# Mutations in a minibinder against a DUF4160 domain-containing protein

The target is a DUF4160 domain-containing protein from Bacteroidales.

Target sequence: MPKIFEYFGFIFYFFSNEHEPIHVHVIHGGKESIFDLIMMDGELVEIHVREKKGAEPLPEKDKRTAEEFIRKYHKNIIDKWVKFFVLKQSVRSTNIKKKL

Starting binder sequence: NLNLRLKRKYTRLFKMAVKVYRKLMPEKKANASALESKFANYKKEGDLDSMKEFTGEVIDANIRIARKQLAAGAGGETKEALKKAKELKKELNQ

In silico complex, binder last:
């Protein structure tokens, strides 16, 4: 379950079990939500938020921050997804120190 | 010119490599879409080296997947996919 980004206390990671659509787990303050990246013709068209069973969901402010981060870095997220799940290569966490 | 010819070659080979991946992994539609997204970014940037390298990585992944499926008892469709992936690898390196 590799961590792929850190951003001001937010942790973004991939879960070990792959399912459609491409998705990233986001943790902040001990709370967690899942963000599905809906792709059409290689383009991000929607981000859908769903909840993880057994986890307290992110508050709405944190969901908005996470969604904004994901939109900005979606190409990098997709790159890491391909690297990890398709190419079976390791991925590194990137620490983003610049505010959105 | 040479840059346009290589761009067309790598695009053609990449599309064929993804077609093989879709045959090997029909349930992984999101992965196939992600492959296309990543290649499209390299193509938009005109990054020929990355287009070639990534196409090779997809072909190598196809070879590994096909070999694993054959070891698990997959039939002739997987053998044809493996043969095609090997042909694409040779063509990429020409």
């Amino acid at each position: 379950m590799p961590k792929i980004f850190e951003y001001f206390g937010f942790i973004f990671y991939f879960f070990s079990n792959e399912h459609e659509p491409i998705h990233v787990h986001v943790i902040h303050g001990g709370k967690e939500s899942i963000f599905d990246l809906i792709m059409m013709d290689g383009e991000l068209v929607e981000i859908h938020v769903r909840e993880k069973k057994g986890a307290e969901p992110l508050p709405e402010k944190d969901k908005r921050t996470a969604e904004e981060f994901i939109r900005k870095y979606h190409k990098n997220i997709i790159d890491k997804w391909v690297k990890f799940f398709v190419l079976k290569q390791s991925v590194r966490s990137t620490n983003i120190k610049k505010k959105l | 010119n040479l840059n346009l010819r290589l761009k067309r070659k790598y695009t053609r080979l990449f599309k064929m490599a993804v077609k093989v991946y879709r045959k090997l992994m029909p349930e992984k539609k999101a992965n196939a879409s992600a492959l296309e997204s990543k290649f499209a970014n390299y193509k938009k940037e005109g990054d020929l080296d990355s287009m070639k390298e990534f196409t090779g990585e997809v072909i190598d992944a196809n070879i590994r997947i096909a070999r694993k499926q054959l070891a698990a008892g997959a039939g002739g469709e997987t053998k044809e996919a493996l043969k095609k992936a090997k042909e694409l690898k040779k063509e990429l390196n020409q």

All structures and binding effects described here are computed, not measured in a laboratory.

## K38→H

Binder K38, in helix 2, forms a salt bridge with target D79 and rests against V82. Should the binder carry K38→H, its predicted affinity will hold steady. Histidine hydrogen-bonds to D79, which may compensate for the lost salt bridge. The starting sequence remains the working design.

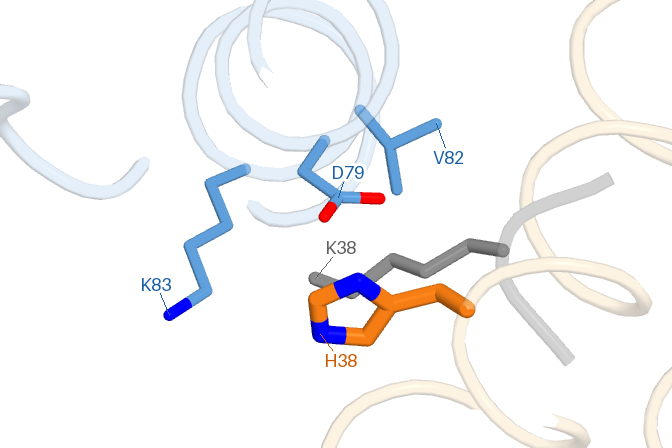
K38→H beside target D79, V82 and K83, with the old side chain gray, the new one orange and target residues blue. In every panel, a dashed line is a polar contact in that particular model; the description keeps to bonds found in a majority of the models.

## N31→R

Binder N31, in helix 2, hydrogen-bonds to target W81 and touches V86. The N31→R variant, modelled in complex with the target, is seemingly a weaker binder and is set aside. Arginine gains a salt bridge to target E18, but losing the W81 hydrogen bond and approaching the target's positive K88 probably cost more.

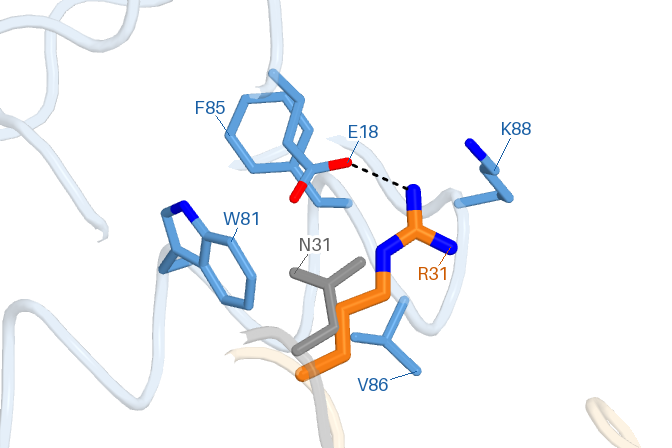
N31→R with target E18, W81, V86 and K88.

## A34→Y

Binder A34, in helix 2, only grazes target I22, I78, W81 and V82. There is reason to expect that A34→Y makes binding weaker, so alanine stays. Tyrosine meets I22 and W81, but binder L35 and K38 lose contact with target V82, suggesting that the ring props the helix away.

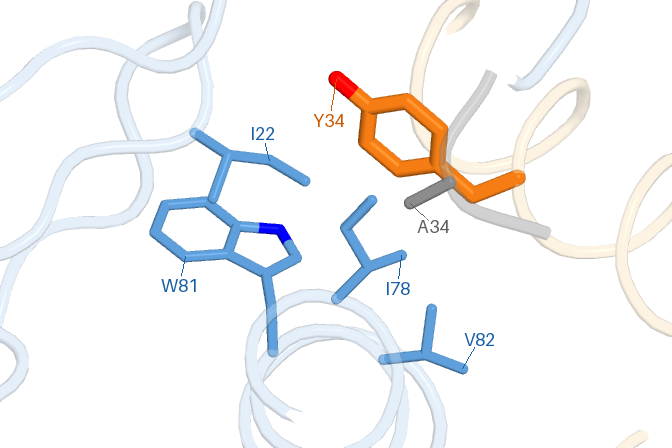
A34→Y among target I22, I78, W81 and V82.

## A34→M

This candidate puts flexible methionine at the same lightly engaged position. A34→M makes predicted binding weaker and is not kept. Methionine reaches target I22, I78, W81 and V82, yet binder L35 and K38 again lose packing. Hydrophobic chemistry suits this patch, but extra volume apparently does not.

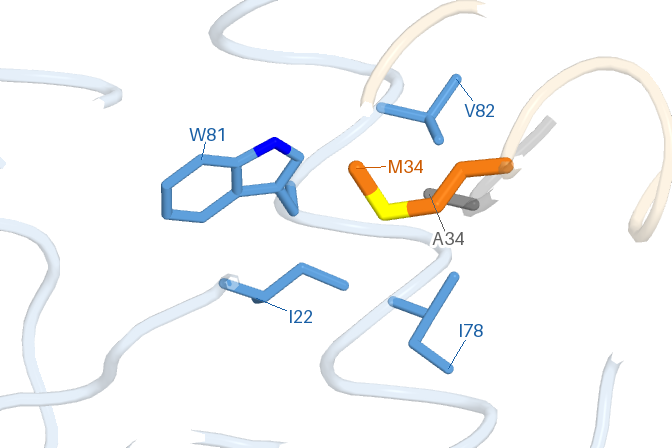
A34→M among target I22, I78, W81 and V82.

## A30→L

Early in helix 2, binder A30 lies against target E20 and hydrogen-bonds to it through the backbone. Swap in A30→L and the binder ends up weaker in the prediction, leaving the working design unchanged. Leucine retains those interactions and adds target P21, while binder K28 loses packing against target E18. These contacts do not clearly explain the decline.

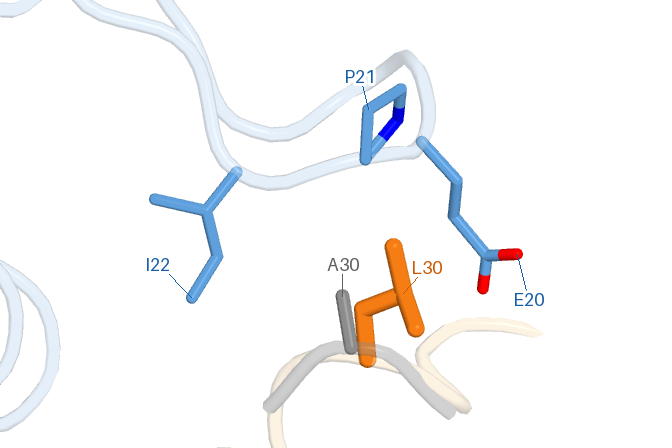
A30→L beside target E20, P21 and I22.

## R67→E

Binder R67, in helix 3, has no persistent contact with the target. Carrying R67→E, the binder is predicted to bind better than the working design, and replaces it. Glutamate also stays clear of the target. Elsewhere, binder K28 trades its salt bridge with target E18 for a hydrogen bond to the backbone of target N17. The charge reversal may act through long-range electrostatics or the binder's fold, but the contacts leave the cause open.

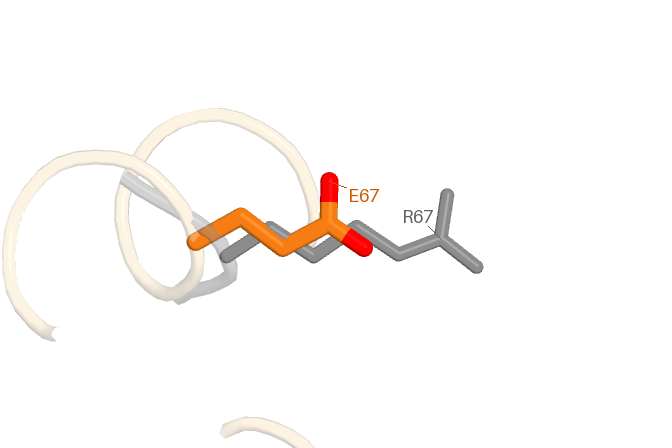
R67→E, with no target residue near enough to draw.

## N31→Q/V58→R

Binder N31 hydrogen-bonds to target W81 and touches V86, while binder V58, in helix 3, just brushes target L87. Should the binder carry N31→Q/V58→R, its predicted affinity will fall sharply, so the pair is dropped. The candidate cannot be placed reliably on the target. Glutamine may be too long for the hydrogen bond, or arginine may disturb hydrophobic packing, but their effects cannot be separated.

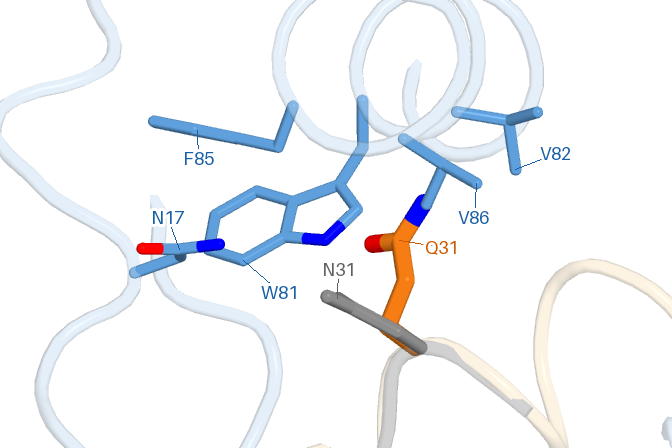
N31→Q near target N17, W81 and V86, with the variant laid onto the earlier design's pose.

## N41→I

Binder N41, further along helix 2, rests against target K75. The N41→I variant, modelled with the target, is seemingly a stronger binder and becomes the working design. Isoleucine contacts both G42 and K75 of the target, and plausibly suits the lysine's hydrocarbon stem better than an amide does. The start of the helix also rearranges: binder K29 and A30 release their backbone hydrogen bonds to target E20, and binder N31 gains a hydrogen bond to target N17.

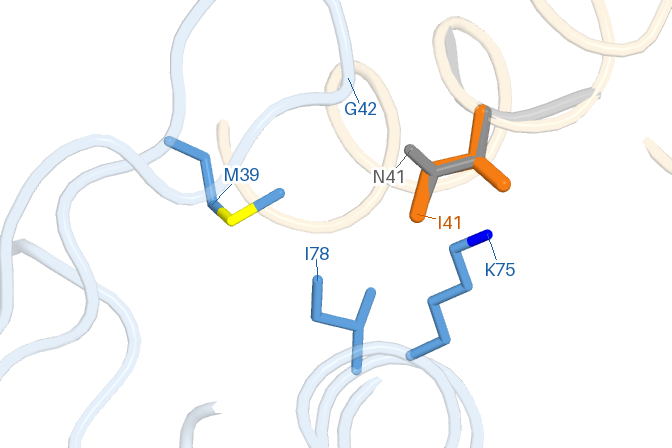
N41→I with target M39, G42, K75 and I78, the old binder laid onto the new pose.

## S33→R

Binder S33, in helix 2, hydrogen-bonds to target E20. There is reason to expect that S33→R makes binding neither stronger nor weaker, and serine stays. Arginine forms a salt bridge with E20, a gain perhaps cancelled by the cost of desolvating and ordering a long side chain.

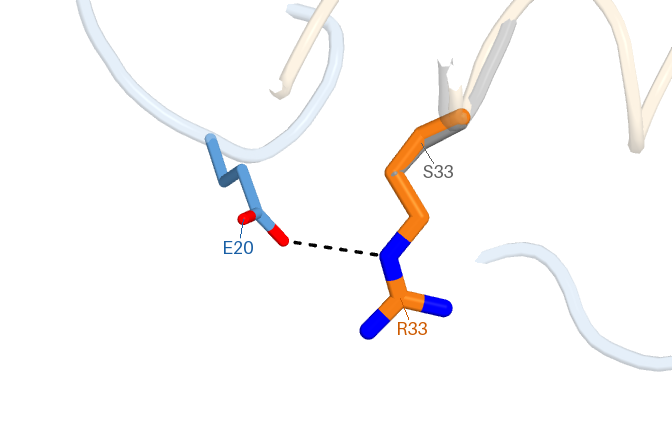
S33→R beside target E20.

## A34→F

In the working design, binder A34 now sits against target I22 and W81. A34→F makes computed binding much weaker and is discarded. The ring additionally reaches target M39, I78 and V82, but the binder shifts and its N31 loses hold of target N17. As with tyrosine and methionine, bulk here seems to displace neighbouring interactions.

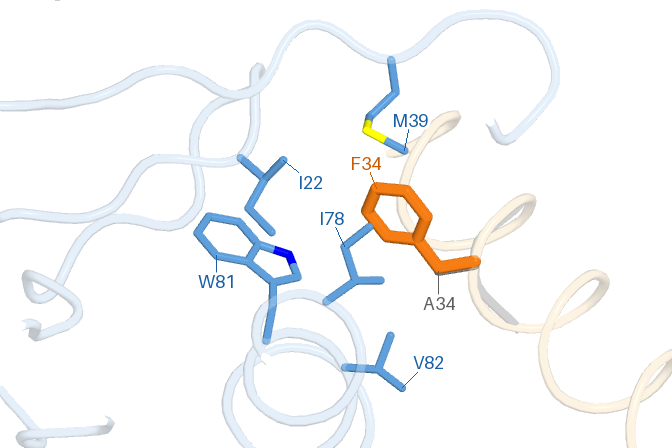
A34→F among target I22, M39, I78, W81 and V82, the old binder laid onto the new pose.

## K29→P/S33→Q

Binder K29, at the start of helix 2, leans on target E20, to which binder S33 hydrogen-bonds. Swap in K29→P/S33→Q and the binder is expected to bind much like the working design, so neither mutation is retained. Proline keeps the E20 contact, while glutamine gives up the hydrogen bond and touches target P21. Proline is probably tolerated because a helix's first turn does not need its backbone amide hydrogen.

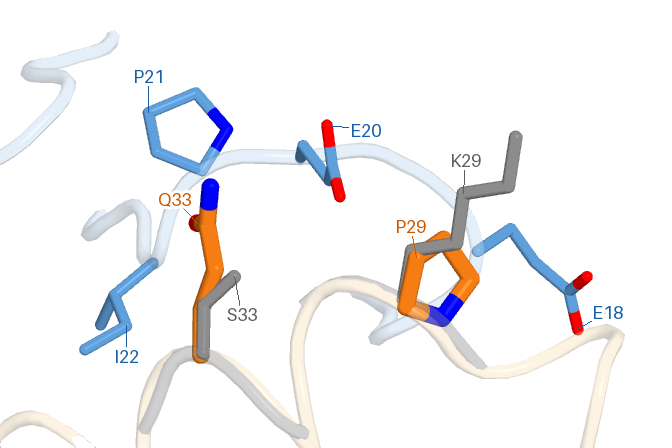
K29→P/S33→Q with target E18, E20, P21 and I22.

## L35→I

Binder L35, in helix 2, lies across target V82 and V86. Carrying L35→I, the binder is predicted to bind like the working design, which keeps leucine. Isoleucine holds V86 but loses V82, a loss possibly offset by new contact between binder S37 and target I78.

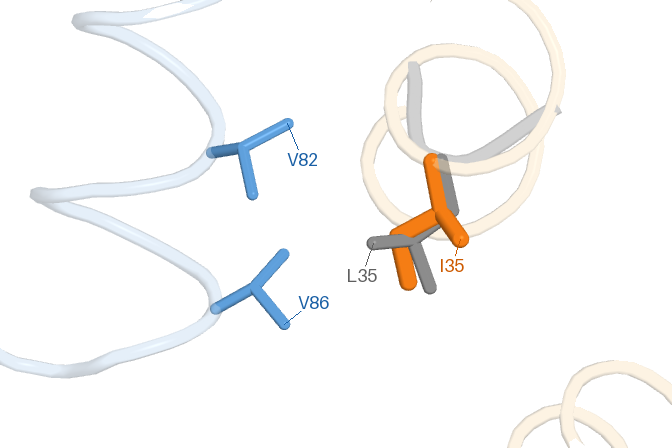
L35→I beside target V82 and V86.

## K29→N

This candidate changes only binder K29, which touches target E20. Should the binder carry K29→N, its computed affinity will stay about level, and the mutation is not adopted. Asparagine scarcely reaches target E18, although binder K28 and A30 now engage that residue, and binder N31 lets go of target N17. The target loop appears to accept alternative arrangements of similar worth.

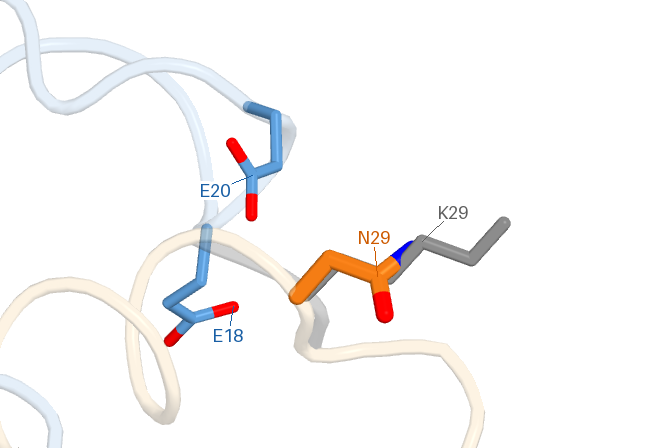
K29→N near target E18 and E20.

## N31→D/S37→A

Binder N31 hydrogen-bonds to target N17 and W81, and binder S37, in the middle of helix 2, contacts target M39. Modelled in the complex, the N31→D/S37→A variant is seemingly a stronger binder, and both mutations enter the working design.

Aspartate preserves the hydrogen bonds, and alanine adds contact with target I78. Binder K28 regains its salt bridge to target E18, and the backbones of binder K29 and target N17 pair up. A carboxylate may accept hydrogen bonds more strongly, and alanine may better suit both the helix and its nonpolar neighbours, but neither mutation can be credited alone.

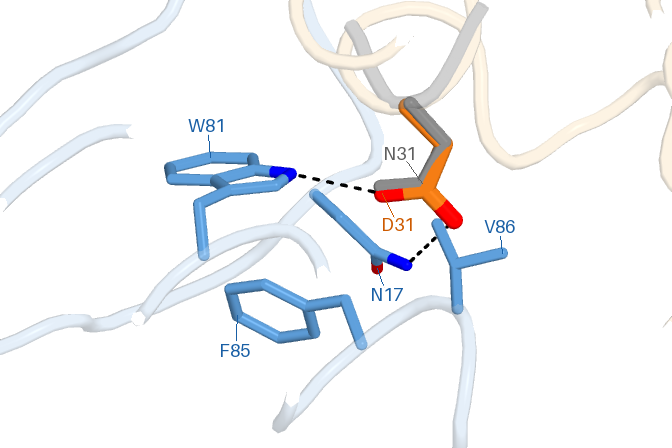
N31→D with target N17, W81, F85 and V86.

## L35→I alongside D31 and A37

Binder L35 still spans target V82 and V86 in the updated working design. There is reason to expect that L35→I leaves binding about the same, and leucine remains. Isoleucine again retains only V86, this time with no gain elsewhere, which suggests that this position's contact with V82 is dispensable.

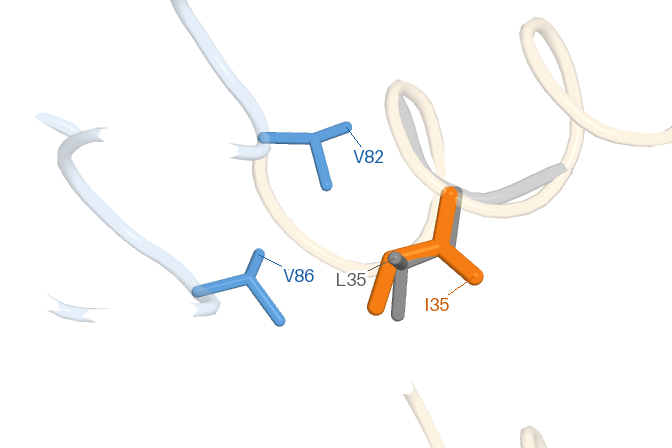
L35→I against target V82 and V86.

## Y21→M/D31→A

Binder Y21, in helix 1, touches target V86, as does binder D31, which also hydrogen-bonds to target N17 and W81. Y21→M/D31→A makes predicted binding far weaker and is rejected. Both new residues still reach V86, but the side-chain hydrogen bonds vanish, along with the backbone bonds from binder K29 and A30 to target N17. Losing aspartate is the likelier cause, although methionine may contribute.

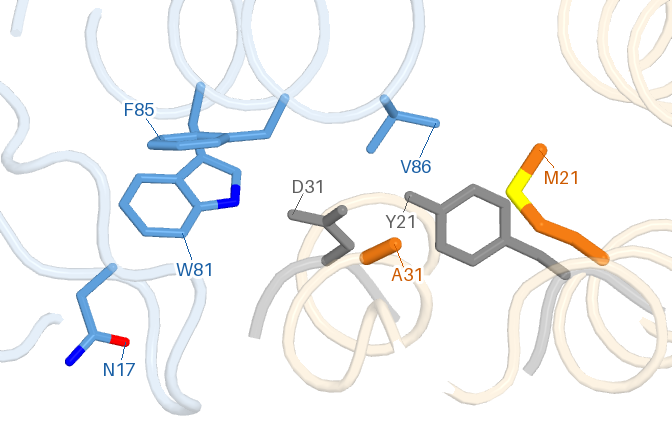
Y21→M/D31→A with target N17, W81, F85 and V86.

## I41→F

Binder I41 nestles against target M39, G42 and K75. Swap in I41→F and the modelled binder ends up level with the working design, so isoleucine stays. The ring extends to target H74 and I78, but binder A40 leaves target D41 and binder E45 loses its salt bridge to target K75. The gains and losses plausibly cancel.

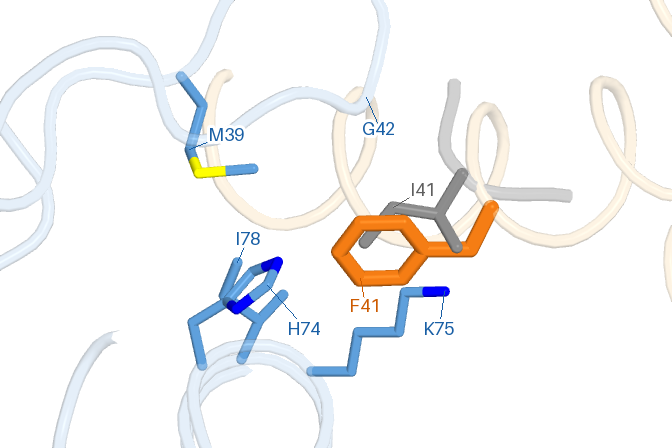
I41→F among target M39, G42, H74, K75 and I78.

## N31→D/S37→A/N41→I/R67→E

The best design carries these four mutations. It is predicted to bind far better than the starting binder, and its interface is modelled with confidence.

Final binder sequence: NLNLRLKRKYTRLFKMAVKVYRKLMPEKKADASALEAKFAIYKKEGDLDSMKEFTGEVIDANIRIAEKQLAAGAGGETKEALKKAKELKKELNQ

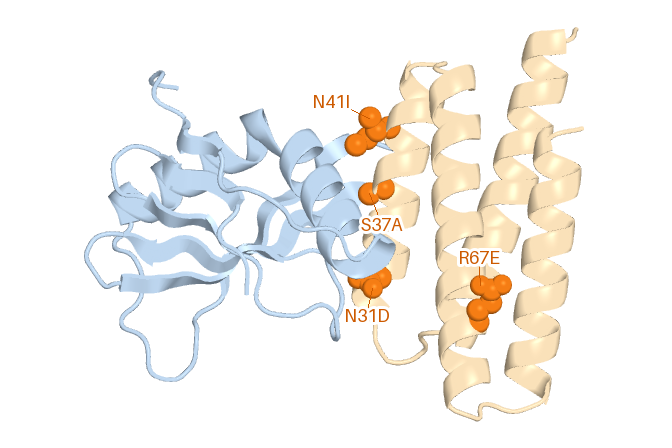
The final complex, with the target pale blue, the binder pale orange and side chains that differ from the start as orange spheres.

The predictions favor a binder that lays helix 2 across target I22, M39, I78, W81, V82 and V86. Binder position 31 appears to need a short hydrogen-bond acceptor for target N17 and W81, with aspartate in the best design. Alanine is preferred at 30 and 34 and fits at 37, while hydrophobic side chains suit 35 (leucine or isoleucine) and 41 (isoleucine or phenylalanine). Around this core, binder K28, K38, K44 and E45 pair with target E18, D79, E43 and K75, respectively. Positions 29, 33 and 38 tolerate the mutations tried, and glutamate is favored over arginine at 67 despite lying outside the interface.

The predictions argue against enlarging binder residue 34, placing leucine at 30 or arginine at 31, and using either N31→Q/V58→R or Y21→M/D31→A. At the centre of this interface, they favor small side chains that leave the neighbouring packing and hydrogen bonds intact.